How does an antibody grip a helical surface where greasy side chains sit among charged ones? It has to cover leucines and aromatic rings without stranding the neighbouring glutamates, lysines and arginines away from water. That is the problem posed by this site on AF_2433, a putative RNase from Archaeoglobus fulgidus. The structures and binding effects here may be plausible, but all are computed, not measured.

The target: MRRERYLEKIEYIVEALSEIPERVKTPIEVSGVFYNLLTSIESAMDISAMLVKDLGGRVEDDYSNVEMLKELGIIDEELAEGLKKCNGLRNWLVHRYNRVDKELVLSSVEEVKALLLKFIQRVEDVLEKIEP

The starting antibody Fv: VH: EVQLVQSGAEVKKPGESLKISCKGSGYTSFIQIMAWVRQMPGKGLEWMGMIYVDISQARYSPSFQGQVTISADKSITTAYLQWSSLKASDTAMYYCARLDFALDGIYAYWGQGTLVTVSS VL: DIVMTQTPLSSPVTLGQPASISCRSSQSLVDSSGNNWLSWLQQRPGQPPRLLIYKASNRFSGVPDRFSGSGAGTDFTLKISRVEAEDVGVYYCMQELEISPTFGGGTKVEIK

Predicted starting complex, target first:
């Protein structure tokens, strides 16, 4: 069932975000937050690609997939820009710096969490419309 | 639209303190990283350091560590560059720059510059 | 620190003719995914730096298509296909692989 595939990825994001502690003090905790932020963003990008494909669009890179969801009317401009910024944050954290940027990790938690939860709610609303 | 507006030109004497500012607008819904860049007269660009505005945590180039203070006021989206005691060699144009995370976190936006002149 | 070396220092060009600027880094600017973290900035006389190209070859919004970037690893090139009067200024390469970026020494483009 295609809906079940979406729900599995949504549940992963919710669980990963719920594991982020209110306060982060130790290096191990910072590494855990880093992992959960990255995997949550990756799962959101996977959902975007799945939606583009299921709605008849051409799946491309993560930025293009998010832009396509906006063009298809699935997400508004504000959410699309937020998701693109989340993708850029992931790329910074993984590829650009040879060690964990703990300041960036700590500074990003609140906004990434809020944006991803908003995206999840929007995806659930769209899935209900497509597969009542 | 992202805009970075810097404080006006300054004329100072050696030994005086100075604090210049860079105010961002049109970029209030995501994390903010703002940097300072020096350009000495007739010379190239030098990255001085940056600040993670939301947590007020600065990071400095080794060449500028201990020479300046970078701070921020997130309530007004403003970063600061501060000297406790200016030297004539601090005469330069100072730019602020800001990352755009939608472009993979590269320095996409630059302020108009603040000319600091330090002479006796 | 990653050292950035630009050539030439000055590039006088006849209006309407191409210009080519080279940038070399002391270390590879390629990340684990194959991205090259090299930007090109333009600084017109009396103006702040302006982003032209990021990640070696991507044109920033509003930048004319006569500007193109190429290269990978340690060797990068900025080309202006047909120099216009407004293209006069100094061009800088900048590595953004590390959190502390570094700049090339600049290349002055001028009309002869």

Numbering is sequential along each chain. Binder residues are marked heavy or light, and unmarked residues belong to the target. Each mutant is built on the running best, initially the starting Fv, and its mutations carry forward only if it improves the prediction.

The predicted consequence of light D31→Y + light L97→M is preserved binding. The tyrosine keeps the aspartate's contact with H95 and spreads onto V94 and Y97, while the methionine trades R96 for Y97. Backbone hydrogen bonds from heavy D104 and heavy G105 to R96 disappear, perhaps cancelling the added packing.

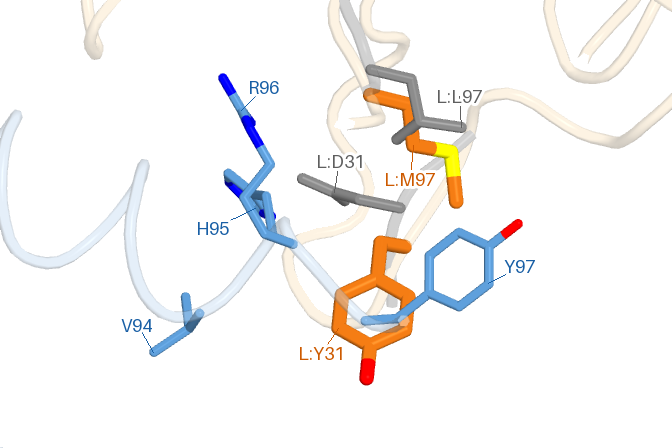
Light D31→Y + light L97→M, with old side chains in gray, new ones in orange, and target V94, H95, R96 and Y97 in blue. The close-ups each come from a single predicted structure, whose polar contacts are dashed; the text counts only contacts that most of the models share.

Given heavy I55→K + light S32→T + light E96→Y, the binder is predicted to bind worse. The lysine stays against S107 but loses E103, despite their opposite charges. The threonine drops the serine's hydrogen bond to H95, while light Y96 keeps the backbone bond to R96. Either loss could contribute.

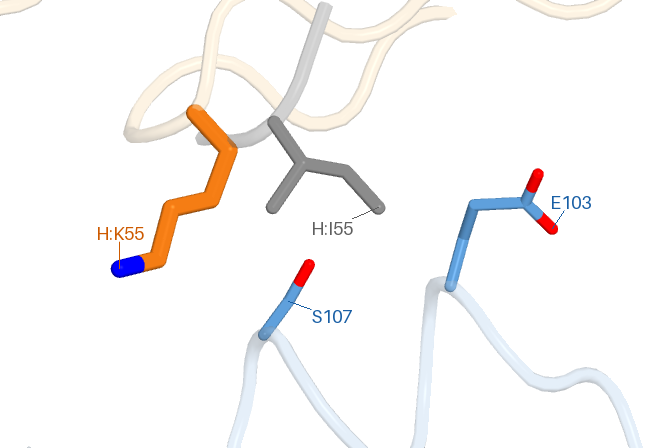
Heavy I55→K beside target E103 and S107.

Heavy S29→T + heavy F30→E + light D31→L is flagged for a large predicted affinity loss. Heavy F30 normally nestles among K85, C86, L89, E111 and L115, whereas heavy S29 only grazes E111 and light D31 rests on H95. A charge in that greasy niche is a plausible culprit, but the mutant cannot be placed reliably enough to tell.

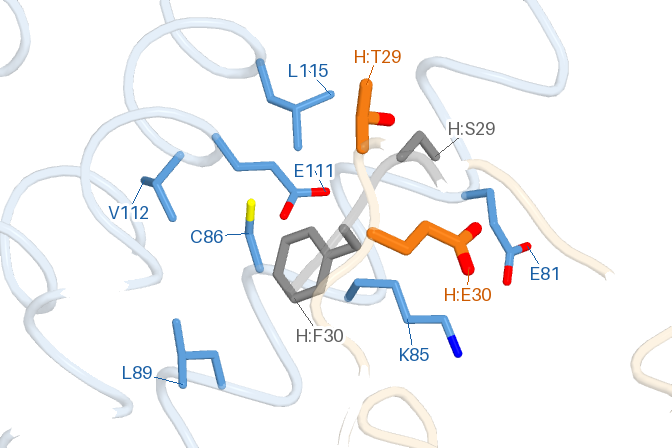
Heavy S29→T + heavy F30→E near target K85, C86, L89, E111 and L115.

The modelled consequence of heavy F30→K + light L97→D is probably weaker binding. The lysine keeps the backbone bond to E111 and finds a salt bridge with E110, but abandons the ring's packing. Light D97 hydrogen-bonds to H95 where leucine lay against R96. These polar gains may not repay the lost burial.

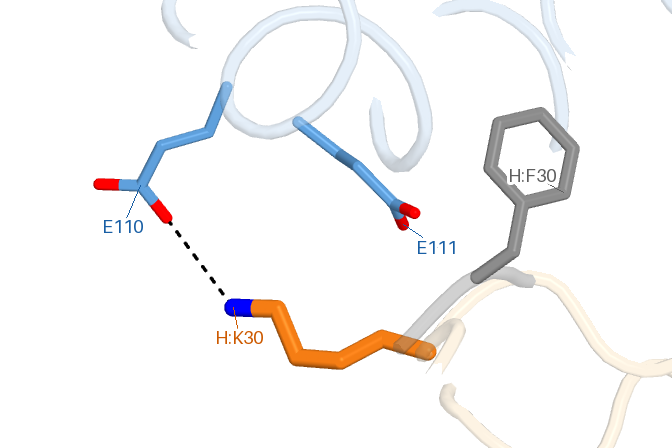
Heavy F30→K near target E110 and E111, with the old binder laid onto the new pose.

If the binder receives heavy Y52→R + light D31→L, it is expected to bind worse. Heavy Y52 hydrogen-bonds to D101 and lies across E103 and L104; arginine instead bonds to S107 and the L104 backbone. Light L31 still touches H95. Heavy F30 also slips off C86 and L115, so the cost may extend beyond the mutated positions.

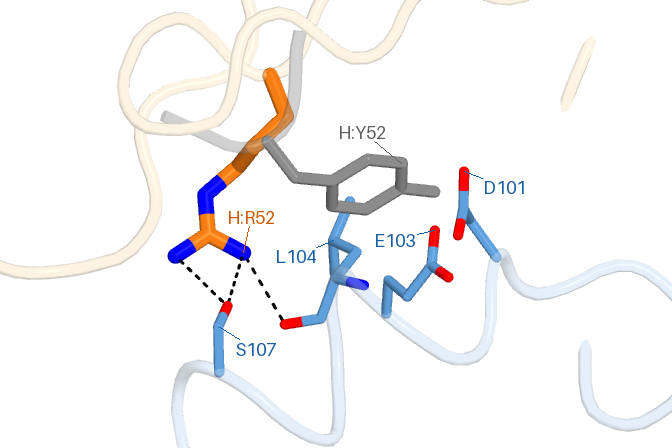
Heavy Y52→R among target D101, E103, L104 and S107.

The flag on heavy D54→H + heavy G105→L + light D31→Y is a steep fall in computed affinity. Beforehand, heavy D54 skims S107, light D31 meets H95, and the heavy G105 backbone bonds to R96. No trustworthy pose emerges afterwards. Leucine might crowd a loop suited to glycine, but that is a guess.

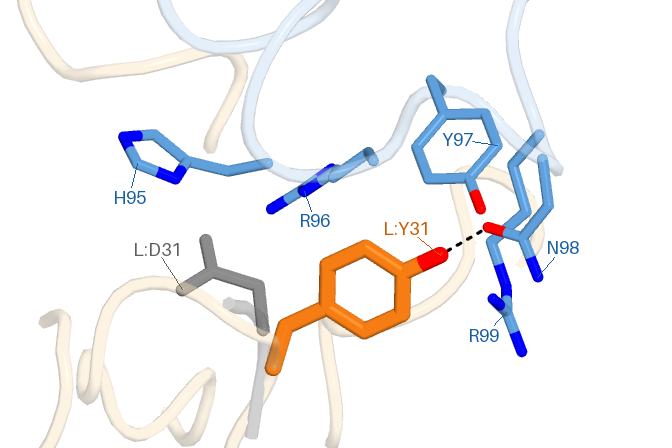
Light D31→Y near target H95, R96 and Y97.

Heavy I31→V + heavy Y52→I + light E96→L results in weaker predicted binding. Valine touches L104 and S108 but gives up L89, S107 and the backbone bond to E111. Heavy I52 retains L104 while losing D101 and E103, and light L96 preserves the backbone bond to R96. The blame cannot be divided among them.

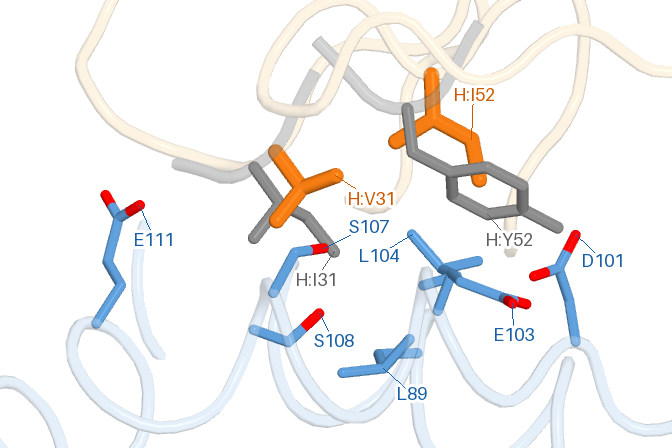
Heavy I31→V + heavy Y52→I with target L89, D101, L104, S108 and E111.

With heavy Y52→N + light S33→Q, the binder is predicted to bind about as before. Asparagine exchanges the tyrosine's contacts for a hydrogen bond to S107. Glutamine loses the serine's bond to H95 and only brushes N91 and V94. Neither original side chain appears indispensable.

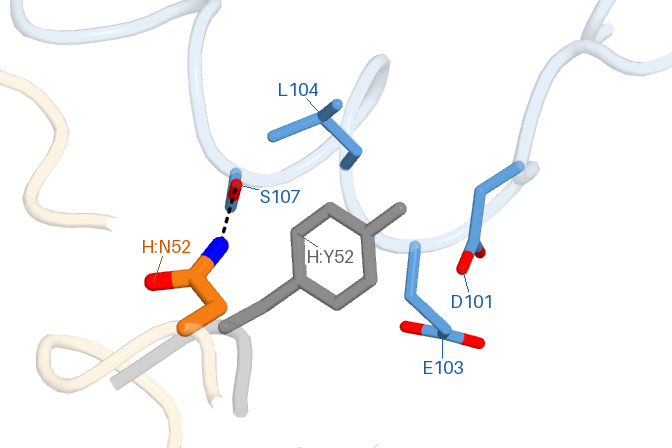
Heavy Y52→N beside target D101, E103, L104 and S107.

Heavy I31→V + heavy Y52→L is flagged as roughly neutral for predicted affinity. Valine lets go of L89 and S107 but holds S108 and the backbone bond to E111. Leucine covers E103 and L104 without bonding to D101, again suggesting that this bond is optional.

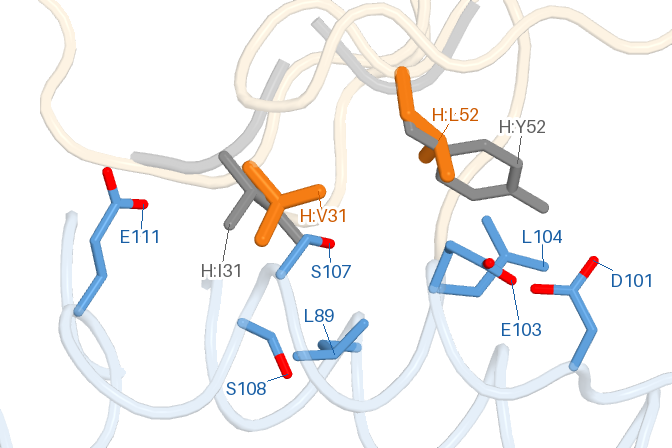
Heavy I31→V + heavy Y52→L with target E103, L104, S108 and E111.

The computed consequence of heavy I31→Y + heavy Q57→N is much weaker binding. Heavy I31 fits against L89, S107 and S108, and heavy Q57 leans on E103. The mutant has no dependable pose. Tyrosine may be too bulky for the isoleucine's space, though its effect is not isolated.

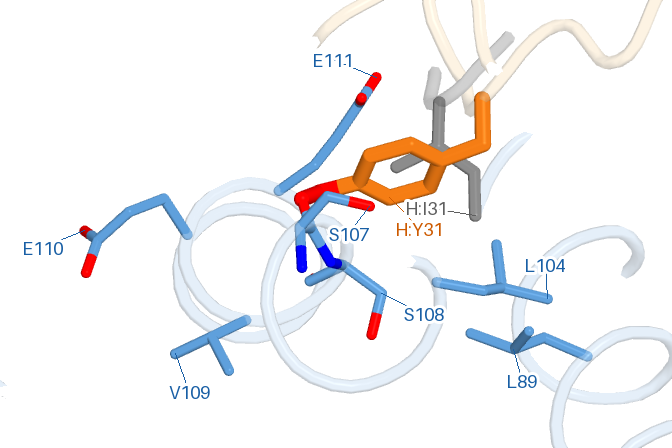
Heavy I31→Y near target L89, L104, S107 and S108.

Give the binder heavy S29→N + light W37→Q + light I99→E, and it is predicted to bind better. Light E99 leaves W92 and Y97 to touch R96 and form a salt bridge with R99. Light Q37 loses the tryptophan's contact with R96, and heavy N29 still only grazes E111. The whole pose shifts: heavy I33 meets W92, heavy I55 reaches L104, and heavy Y52 moves its hydrogen bond from D101 to W92. That reseating may matter as much as any single mutation. This becomes the running best.

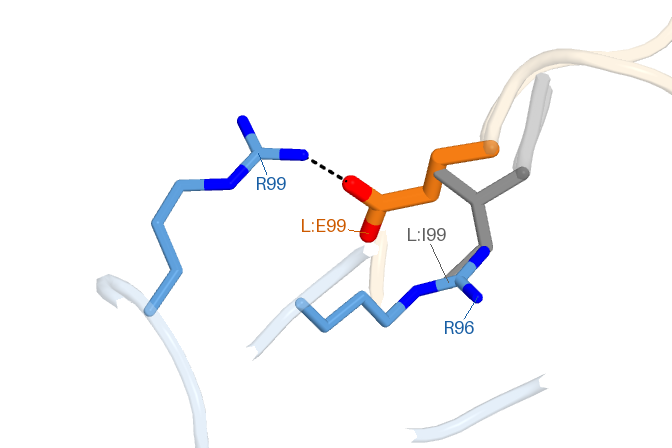
Light I99→E near target R96 and R99, with the old binder laid onto the new pose.

Heavy I31→V + heavy M50→W + light K55→I draws a flag for lower predicted affinity. Valine loses L89 and L104, though it gains a backbone bond to E111. Tryptophan, like methionine, scarcely reaches W92, and light I55 loses a faint contact with Y63. Heavy I33 and heavy Y52 lose their new links to W92, which may explain the decline.

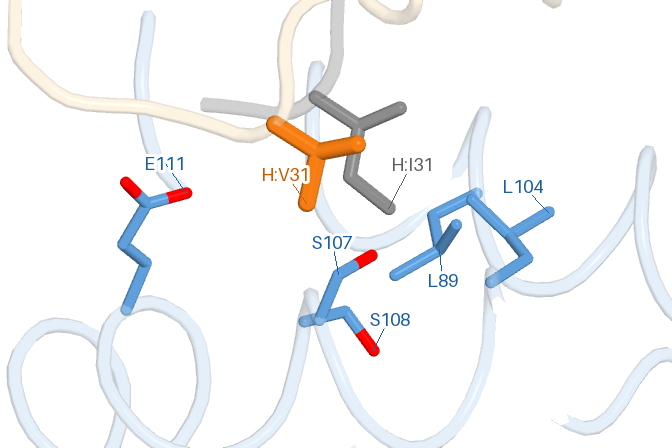
Heavy I31→V among target L89, L104, S108 and E111.

The expected consequence of heavy T28→W + heavy F30→E + heavy I55→W is greatly weakened binding. Heavy W28 finds no lasting partner, and heavy W55 adds S107. The glutamate forms a salt bridge with K85 but leaves C86, L89, E111 and L115. Once more, an ion pair seems a poor substitute for the ring.

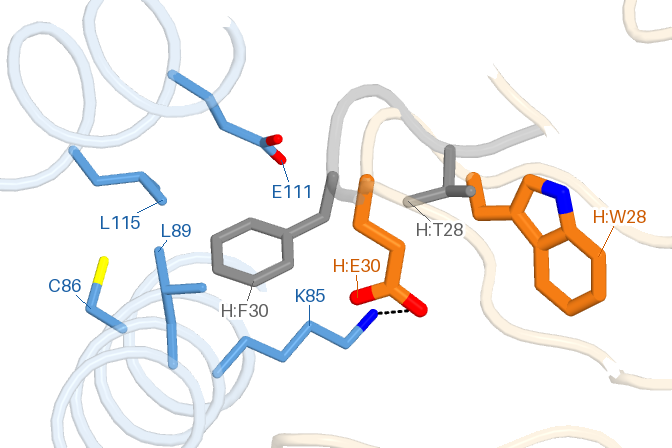
Heavy T28→W + heavy F30→E near target K85, C86, L89 and L115.

If given heavy I31→V + heavy Q57→V, the binder is expected to bind much the same. Heavy V31 keeps L104 but loses L89 and S108, while heavy V57 swaps a hydrogen bond with D101 for contact with E103. Heavy Y52 picks up bonds to Y97 and D101, possibly compensating.

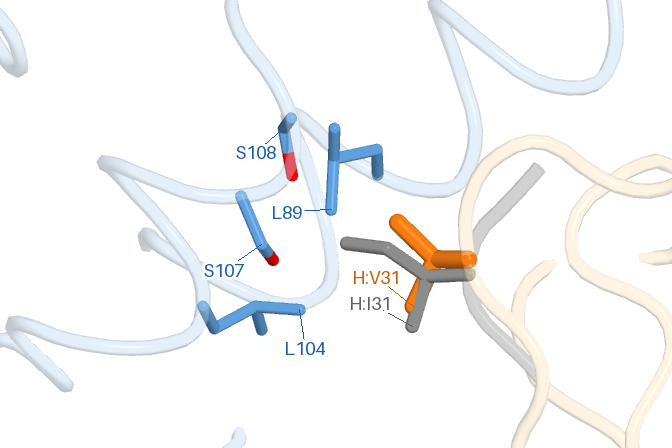
Heavy I31→V beside target L89, L104, S107 and S108.

The flag on heavy I31→V + heavy Y52→I is a slight predicted affinity gain. Both smaller side chains stay against L104, with valine shedding L89 and S108 and isoleucine shedding W92. These losses do not explain the improvement. The same pair fared worse on the starting Fv alongside light E96→L, so context appears to matter. Both mutations join the running best.

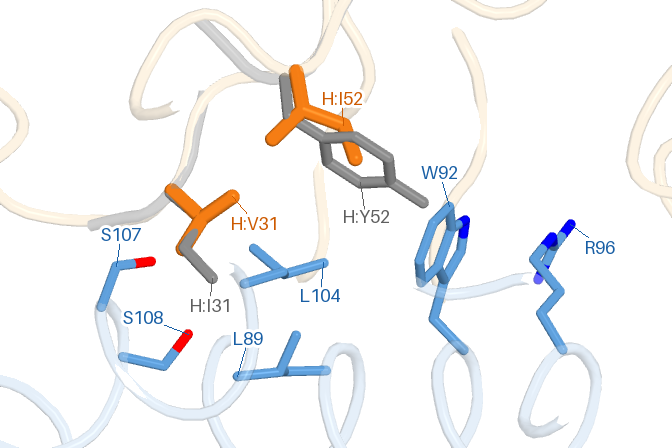
Heavy I31→V + heavy Y52→I with target L89, W92, L104 and S108.

Heavy I106→V + light S33→G leaves modelled binding about unchanged. Valine just reaches R96, where isoleucine had no steady partner, and glycine skims H95 where serine skimmed N91. Both positions seem too peripheral for these changes to count for much.

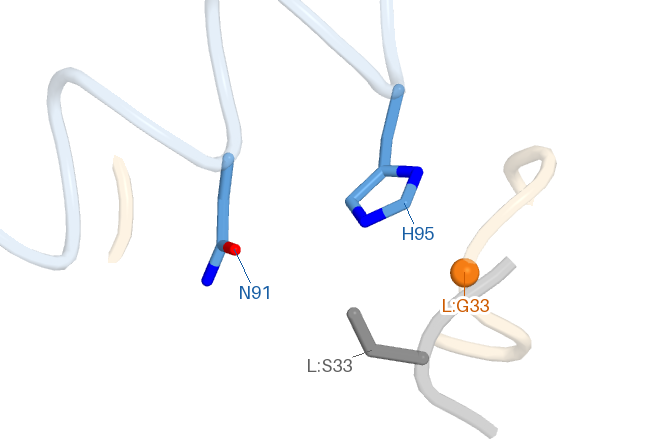
Light S33→G near target N91 and H95.

With heavy Q57→L + heavy D100→E + heavy D104→E, the binder is predicted to bind worse. Leucine moves from the edge of D101 onto E103. Heavy E100 replaces an awkward approach to E81 with a salt bridge to K85, and heavy E104 keeps the hydrogen bonds to Y63 and N91. Locally this looks attractive, but heavy F30 loses packing against E111, heavy I55 against E103 and heavy F101 against G88, perhaps outweighing the gains.

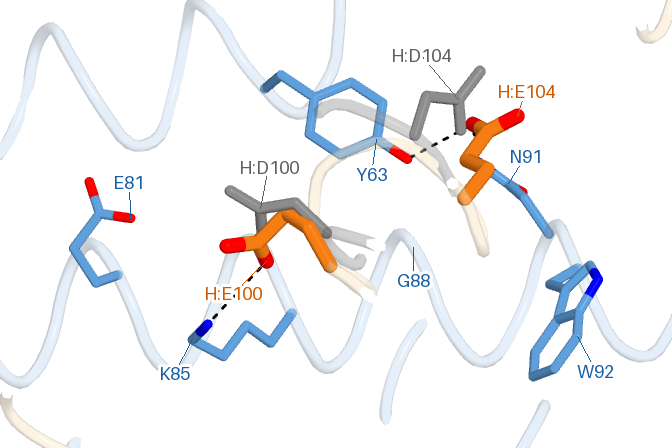
Heavy D100→E + heavy D104→E with target Y63, E81, K85 and N91.

Heavy D54→N + light E99→I is flagged for a slight rise in computed affinity. Heavy position 54 has no stable target contact either way. Light E99 by now only brushes R96, whereas the restored isoleucine settles against W92 and Y97. Heavy I52 and heavy Q57 also engage Y97. Better coverage of these rings is a plausible cause, although removing negative charge could help too. Both mutations are kept.

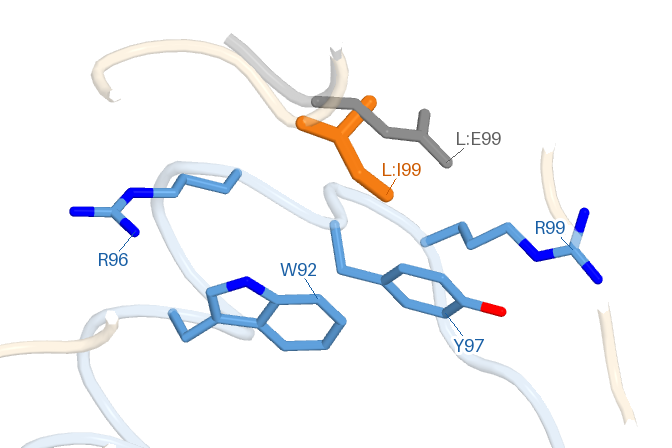
Light E99→I among target W92, R96, Y97 and R99.

That mutant is the overall best, with a confidently modelled interface and far better predicted binding than the start. Its net changes are heavy S29→N + heavy I31→V + heavy Y52→I + heavy D54→N + light W37→Q.

Its sequence: VH: EVQLVQSGAEVKKPGESLKISCKGSGYTNFVQIMAWVRQMPGKGLEWMGMIIVNISQARYSPSFQGQVTISADKSITTAYLQWSSLKASDTAMYYCARLDFALDGIYAYWGQGTLVTVSS VL: DIVMTQTPLSSPVTLGQPASISCRSSQSLVDSSGNNQLSWLQQRPGQPPRLLIYKASNRFSGVPDRFSGSGAGTDFTLKISRVEAEDVGVYYCMQELEISPTFGGGTKVEIK

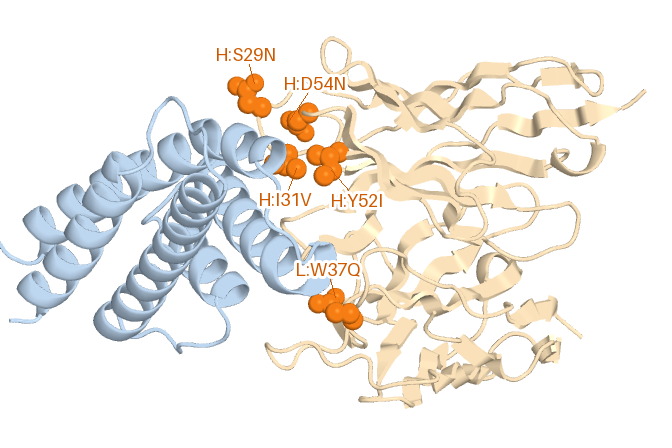
The whole final complex, with the target in pale blue, the binder in pale orange and side chains that differ from the start as orange spheres.

The predictions favor a binder that covers this target's nonpolar surface with well-fitted hydrophobic side chains. Heavy F30 lies against C86, L89 and L115, and heavy F101 against L89 and W92. Heavy I33, heavy M50, heavy L99 and light I99 gather around W92. Compact branched residues at heavy 31, 52 and 55 cover L104, although heavy 52 also tolerates other kinds of side chain.

Around that core, the favored design places hydrogen-bonding partners: heavy D104 for Y63 and N91, heavy Q57 for Y97 and D101, and light S32 for H95. R96 is held by light Q37 and the backbones of heavy D104, heavy G105 and light E96.

Because the mutations come in groups, the warnings are inferences. The best supported is to avoid charge at heavy 30. Bulky replacements at heavy 31 or 105 and positive charge at heavy 52 or 55 also accompany weaker predicted binding. On this surface, the predictions argue against buying a salt bridge at the price of hydrophobic packing.